Student: The target is a bacterial polymerase nucleotidyl transferase domain-containing protein: MILQARPMDTIHLPSRDALTELCRRWRIRELSVFGSVARGASRMDSDVDLLVTFDPDAPWSTLDIVDLRQELASLFGRNVDLVEEKAIRNPYRKASILRDKSVLYAA

The starting antibody Fv is: VH: QVQLVQSGAEVKKPGASVKVSCKAFGYDFTTGVIHWVRQAPGQGLEWVGWIQKFSGETNYAQKFQGRVTMTRDTSISTAYMELSRLRSDDTAVYYCARYTPPFSGFAIWGQGTMVTVSS VL: DIQMTQSPSSVSASVGDRVTIACRASESVSTHLNWYQQRPGKAPQLLIYAASSLESGVPSRFSGSGSGTDFTLTINSLQPEDFATYYCQQSESTSMTFGGGTKLEIK

Predicted structure:
Amino acid sequence: MILQARPMDTIHLPSRDALTELCRRWRIRELSVFGSVARGASRMDSDVDLLVTFDPDAPWSTLDIVDLRQELASLFGRNVDLVEEKAIRNPYRKASILRDKSVLYAA
Amino acid sequence: QVQLVQSGAEVKKPGASVKVSCKAFGYDFTTGVIHWVRQAPGQGLEWVGWIQKFSGETNYAQKFQGRVTMTRDTSISTAYMELSRLRSDDTAVYYCARYTPPFSGFAIWGQGTMVTVSS
Amino acid sequence: DIQMTQSPSSVSASVGDRVTIACRASESVSTHLNWYQQRPGKAPQLLIYAASSLESGVPSRFSGSGSGTDFTLTINSLQPEDFATYYCQQSESTSMTFGGGTKLEIK
């Protein structure tokens, strides 16, 4: 049987070129999906949970992150929750997310 | 080029509502959130709020909480700002603007919509 | 909200003069500070973004500097078309604010 990975089967996936262009422009080092989408348990109308890391020197303001979230939502065709890895304060939640994530882009 | 075209001037009485539209034209690949900024005659610029075009999520300046509603229709690339319970000090030119991400200010502005509130 | 204070509120100057306009934020906005020019009856036009970066098409006689709370717009060798009102605006917060404006008038 030829099946894609479980998370890939349940969401609209951006084209590789479009994702790469966005990630380069936003100086993203790594972009991953996690949460229910990564586990294959998402409903069709659920938000996509995305984990991001940027280049260390990326100078993004809070407003820039609002714009990035909008661009990602457009690209995925649904609302996204965007979490920066450095912003996760609970170490158990951070470890769980890192264990469960599925990488979409790595520089 | 992205271009923002707004609806025409409005004259309203106190207590009424006004709904201003802002239609985006051009290449839509990198559209950021749509912001609304107003300017009373002879006064400075005042930020009203923003709307995320795709999700519909909004953020309003505290001054306008409870009186402003921002919406959009993604099928026609149009954002709306509705201001209710109008009063004379709401007389202003209302602009929509796009923050050009990343790292840019408001590089693209609509032409402005004059809203006049008079008895 | 982050309060933005511009000074002076107006300035009279002659063609060829050098003018500086100050903008102070009530708390740090890093380099997320923008400058706009507005001619009477027109929409504002972006001049400077990220404190010191010139927007495309803006003459090199305009320059911006500063970070944190204190910012300056400098116009070298004023031209007739530079007589306008200038606004600073912070884009650090998702709740944006403008300075009160500085009207540049011909002497």

Where do they meet?

Tutor: Mainly along the target's helical stretch from Thr62 to Ser74, its flanking loops, and a patch around Trp26. Numbering is sequential along each chain. Antibody residues carry VH or VL, and the rest are the target's. All structures and binding effects here are computed and would need testing at the bench.

Student: What does swapping VH Pro101 to Lys do?

Tutor: Predicted affinity is about unchanged, so the parent sequence, our best so far, stays. The proline rests against Trp26 and Asp67, while lysine finds no lasting partner, and VH Phe54 loses Gly77 and Arg78. The contacts don't explain why this costs so little.

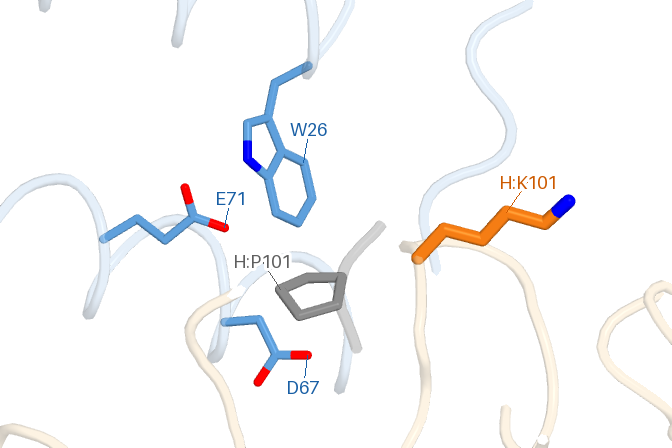
VH Pro101 to Lys, with the old side chain gray, the new one orange, and target Trp26, Asp67 and Glu71 blue. The close-ups each come from a single predicted structure, whose polar contacts are dashed; the text counts only contacts that most of the models share.

Student: And VH Pro101 to Ile?

Tutor: That design ranks lower. Its placement is too uncertain to say what replaces proline's contacts with Trp26 and Asp67, so the cause remains open.

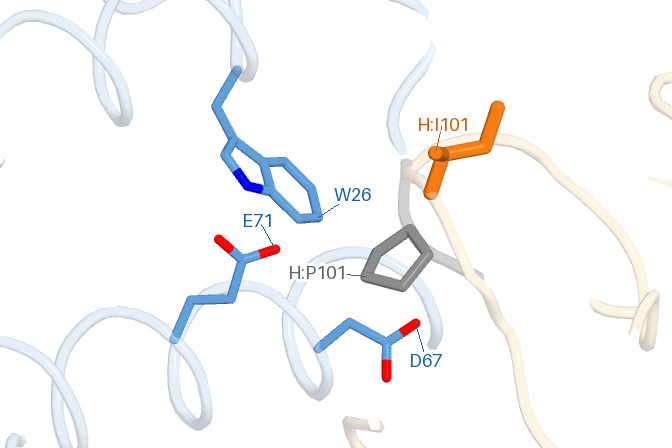
VH Pro101 to Ile beside target Trp26, Asp67 and Glu71.

Student: How does VH Tyr99 to Arg fare?

Tutor: It is computed to be favorable and joins the parent sequence. Tyrosine in this CDR-H3 position lies against Leu63 and Asp67. Arginine keeps the Leu63 contact and forms salt bridges with Asp64 and Asp67, so its positive charge probably suits this acidic face of the helix.

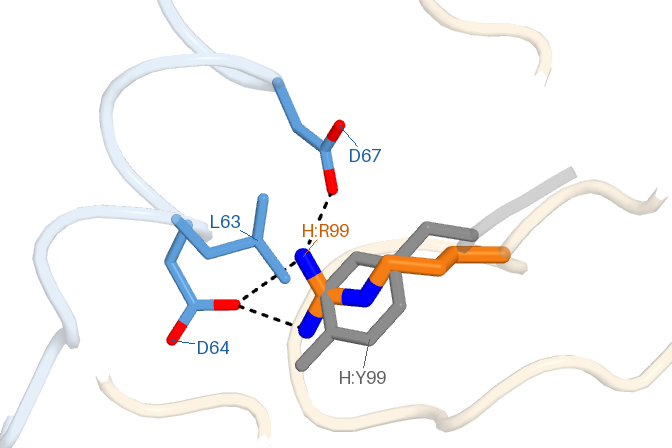
VH Tyr99 to Arg with target Leu63, Asp64 and Asp67.

Student: What about VH Gly32 to Tyr, in CDR-H1?

Tutor: Predicted affinity increases greatly, and this swap is carried forward too. Glycine only grazes Gln70, whereas the tyrosine reaches Glu71. Nearby, VH Thr31 gains a hydrogen bond to Ser74, and VH Lys53 replaces VH Phe54 in making a backbone hydrogen bond to Gln70. The ring seems to fill unused space and settle the neighboring loops.

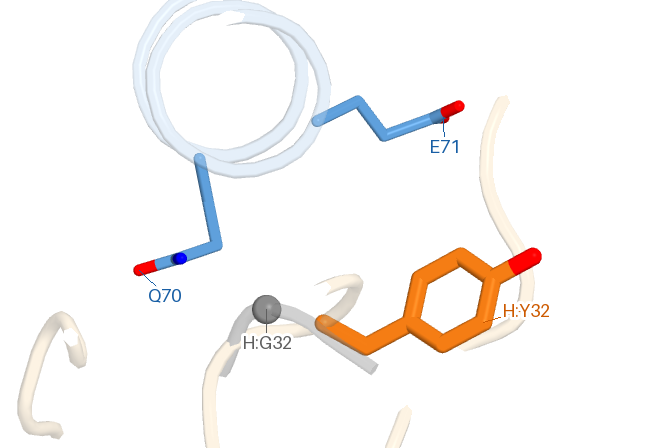
VH Gly32 to Tyr near target Gln70 and Glu71.

Student: Does VH Phe103 to Tyr change anything?

Tutor: It ranks about level, so phenylalanine stays. Both rings lie against Pro59 and Trp60. Tyrosine gives up Arg27 and gains a backbone hydrogen bond to Asp64, but the added hydroxyl brings no evident benefit.

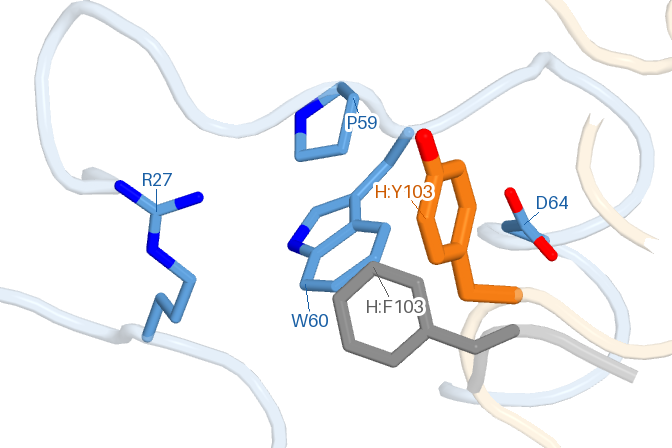
VH Phe103 to Tyr among target Arg27, Pro59, Trp60 and Asp64.

Student: What happens with VH Val33 to Asn?

Tutor: It gives a predicted loss. Valine sits against Gln70, while asparagine hydrogen-bonds to Asp67 instead. Packing also disappears between VH Gln52 and Val66, and between VH Lys53 and Gln70. The new bond may not repay the cost of removing water from a polar group.

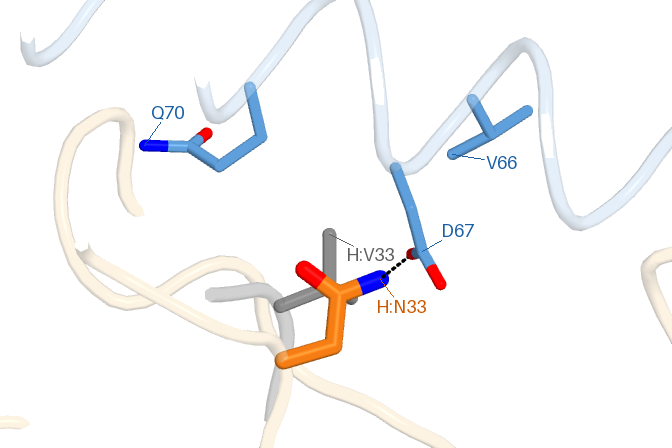
VH Val33 to Asn beside target Val66, Asp67 and Gln70.

Student: In CDR-L3, what about VL Glu92 to Tyr?

Tutor: The swap is predicted to be harmless, but isn't kept. Glutamate hydrogen-bonds to Thr62 through its backbone. Tyrosine retains such a bond and adds contacts with Ser61 and Leu63. The useful part here is probably the main chain, which both supply.

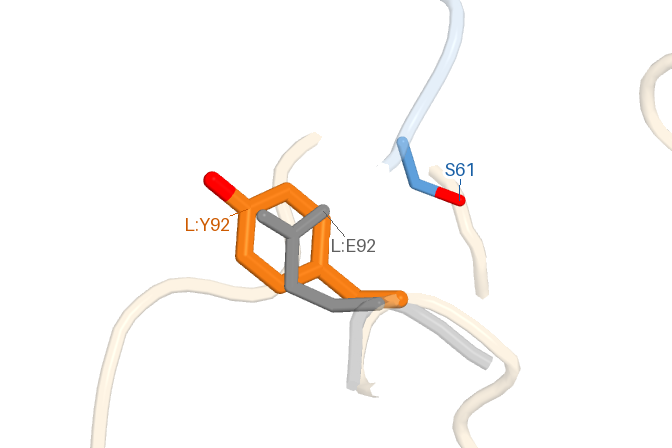
VL Glu92 to Tyr next to target Ser61.

Student: And VH Glu57 to Leu?

Tutor: Predicted affinity holds steady, and the parent sequence stands. Glutamate's salt bridge with Arg69 disappears, and leucine makes no consistent contact. Perhaps that bridge contributes little overall, as often happens when water competes for both charges.

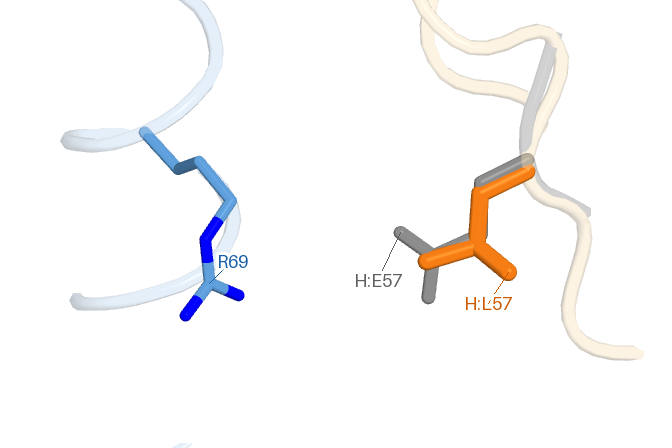
VH Glu57 to Leu near target Arg69.

Student: How does VH Gln52 to Ser compare?

Tutor: This is a large predicted loss. The CDR-H2 glutamine touches Val66 and hydrogen-bonds to both its backbone and Arg69. Serine bonds to Gln70 instead, while VH Lys53 loses Gln70 and VH Tyr32 loses Glu71. It is likely too short to maintain glutamine's network.

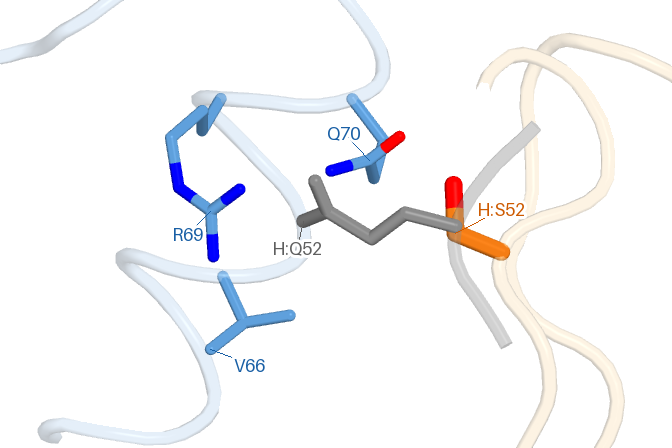
VH Gln52 to Ser with target Val66, Arg69 and Gln70.

Student: What does VH Val33 to Ser give?

Tutor: Predicted affinity decreases. Valine's packing against Gln70 gives way to a glancing contact with Asp67. New hydrogen bonds form nearby, but those from VH Thr30 to Gln70, VH Thr31 to Ser74 and VH Gln52 to Val66 vanish. As with asparagine, a polar side chain here appears to rearrange its neighbors.

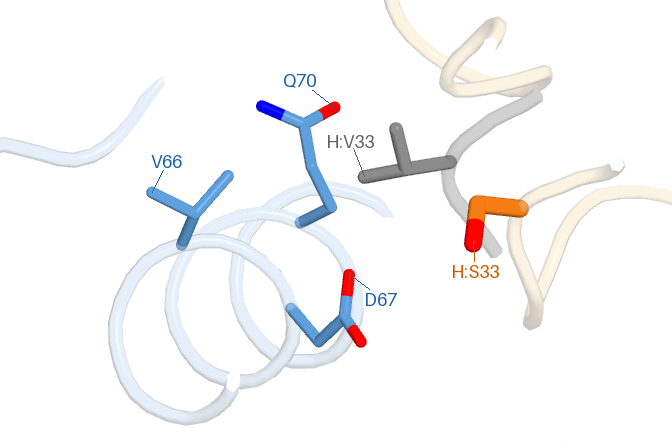
VH Val33 to Ser near target Val66, Asp67 and Gln70.

Student: And VL Glu92 to His?

Tutor: The design ranks alongside the parent sequence, which stays. Histidine preserves a backbone hydrogen bond to Thr62, though not all of glutamate's bonding there. Again, side-chain identity seems to matter little.

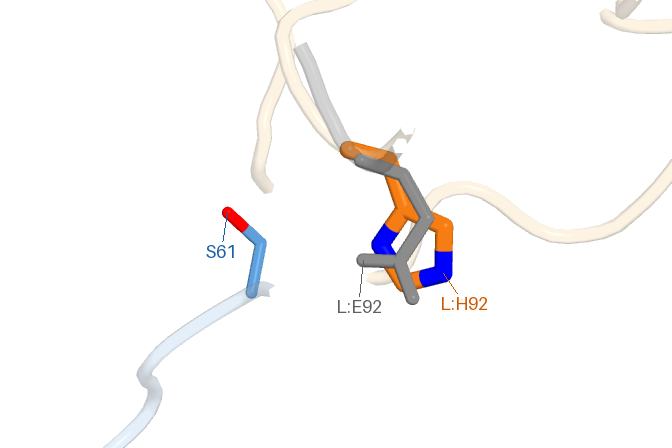
VL Glu92 to His beside target Ser61.

Student: What follows from VH Tyr32 to Arg?

Tutor: It is computed to be neutral, so tyrosine remains. Arginine replaces packing against Glu71 with a salt bridge to it. However, it also approaches the positive Arg25, and VH Thr31 loses its bond to Ser74. These effects may cancel.

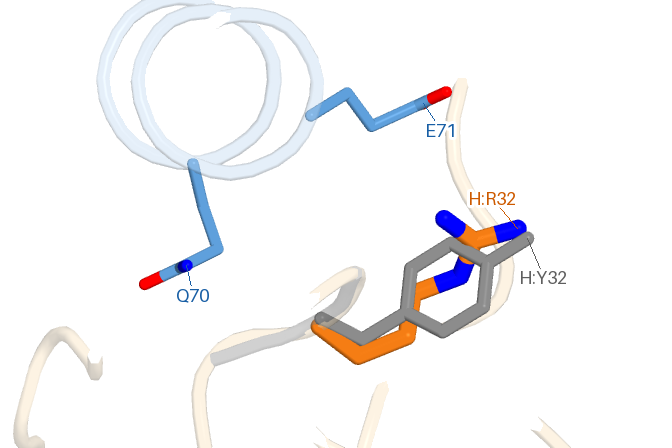
VH Tyr32 to Arg with target Gln70 and Glu71.

Student: How about VH Arg99 to Phe?

Tutor: That is predicted to be harmful. Phenylalanine touches Leu63 and Asp67 but cannot form arginine's salt bridges. VH Phe103 also loses Trp60, and VL Glu92 loses Thr62. With both aromatic residues ranking below arginine, charge looks like the important feature.

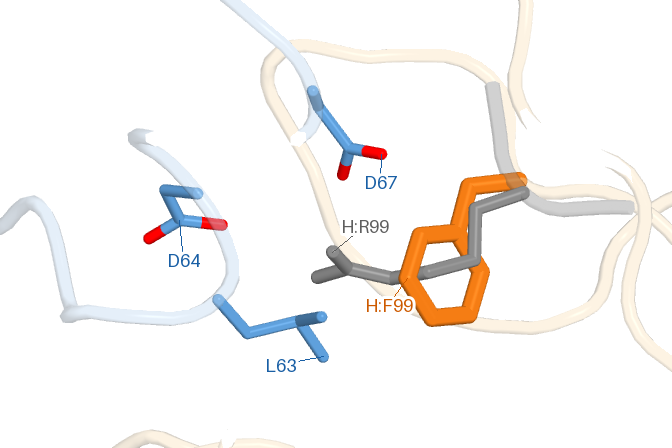
VH Arg99 to Phe beside target Leu63, Asp64 and Asp67.

Student: Where does VH Val33 to Leu rank?

Tutor: About even with the parent sequence, so valine is retained. Leucine keeps the Gln70 contact and extends to Val66 and Asp67, while VH Gln52 stops packing against Val66. A larger aliphatic group apparently fits, although its extra contacts bring no predicted gain.

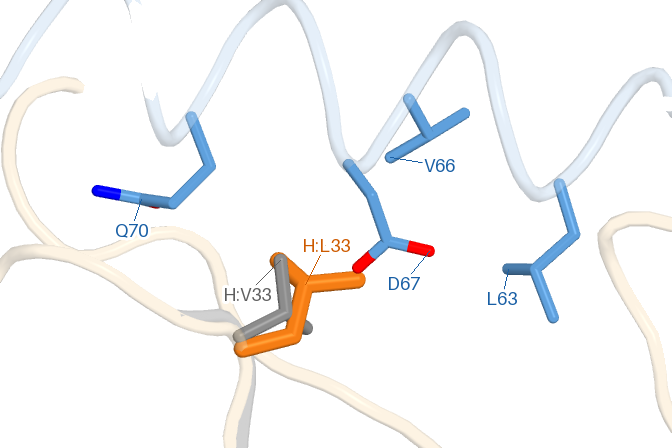
VH Val33 to Leu among target Leu63, Val66, Asp67 and Gln70.

Student: And VH Tyr32 to Val?

Tutor: It is computed to be unfavorable. Valine loses tyrosine's Glu71 contact and merely brushes Gln70, much like glycine, and the bond from VH Thr31 to Ser74 goes. Reach seems to matter, since tyrosine and arginine both get to Glu71.

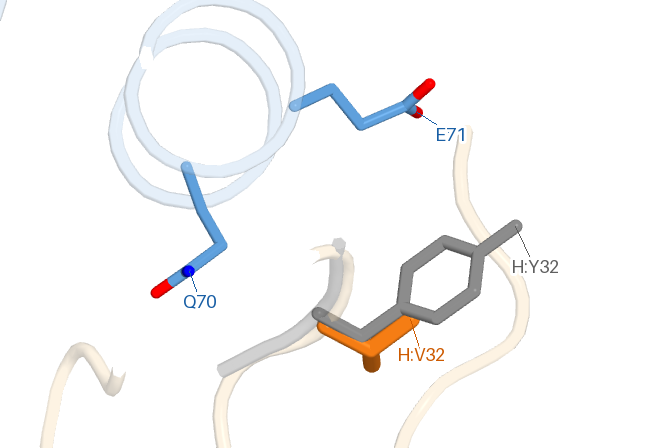
VH Tyr32 to Val next to target Gln70 and Glu71.

Student: What does VH Thr30 to His do?

Tutor: The design ranks lower. Histidine keeps the backbone hydrogen bond to Gln70 but lacks threonine's bond to Ser74. Packing by VH Tyr32 and VH Lys53 is lost too. A small hydroxyl-bearing residue probably fits this end of the helix better.

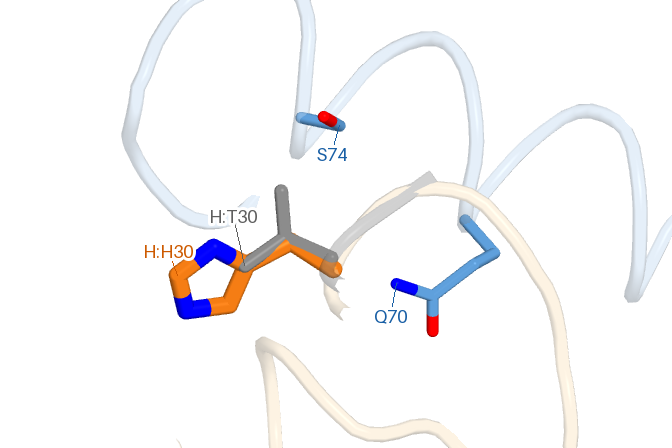
VH Thr30 to His with target Gln70 and Ser74.

Student: What about VH Val33 to His?

Tutor: Predicted affinity decreases sharply. Histidine touches Gln70 as valine does, adds Val66 and hydrogen-bonds to Asp67. Yet VH Gln52 loses its hold on Val66, and VH Tyr32 leaves Glu71. Since leucine is tolerated, the rigid, polar ring is a likelier cause than size alone.

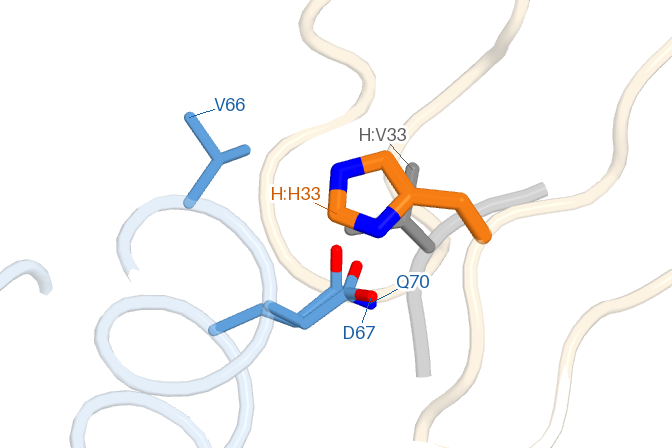
VH Val33 to His beside target Val66, Asp67 and Gln70.

Student: And VL Ser91 to Ile?

Tutor: Little change is predicted, and serine stays. Both make the backbone hydrogen bond to Ser61. Isoleucine adds packing against Leu63, but VH Arg99 and VL Met96 lose theirs, so it may simply take over surface that is already covered.

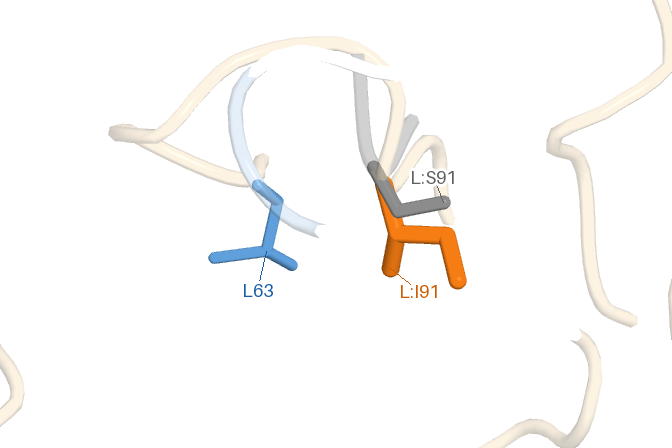
VL Ser91 to Ile near target Leu63.

Student: Which design is best overall?

Tutor: The one combining VH Tyr99 to Arg with VH Gly32 to Tyr. It ranks far higher than the start, and its interface is predicted with confidence: VH: QVQLVQSGAEVKKPGASVKVSCKAFGYDFTTYVIHWVRQAPGQGLEWVGWIQKFSGETNYAQKFQGRVTMTRDTSISTAYMELSRLRSDDTAVYYCARRTPPFSGFAIWGQGTMVTVSS VL: DIQMTQSPSSVSASVGDRVTIACRASESVSTHLNWYQQRPGKAPQLLIYAASSLESGVPSRFSGSGSGTDFTLTINSLQPEDFATYYCQQSESTSMTFGGGTKLEIK

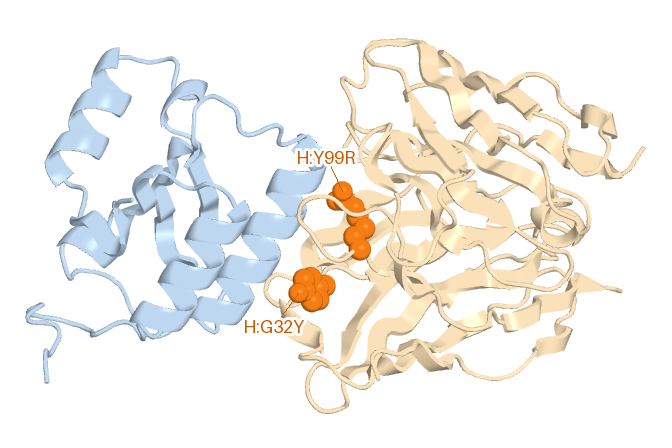
The whole complex, with the target pale blue, the antibody pale orange, and the changed side chains VH Tyr32 and VH Arg99 as orange spheres.

Student: So what does this target want from a binder?

Tutor: The predictions favor a positive side chain at VH 99, where arginine pairs with Asp64 and Asp67, and one long enough to reach Glu71 at VH 32, such as tyrosine or arginine. They also favor VH Gln52 bonding to Val66 and Arg69, VH Thr30 bonding to Ser74, and aliphatic valine or leucine at VH 33. Either tested ring serves at VH 103 against Pro59 and Trp60, while VH 57, VL 91 and VL 92 tolerate the swaps tried.

They disfavor polar residues at VH 33, short ones at VH 32, serine at VH 52, uncharged aromatics at VH 99, histidine at VH 30 and, for unclear reasons, isoleucine at VH 101. In these models, a new contact often brings no gain when neighboring residues give up their own.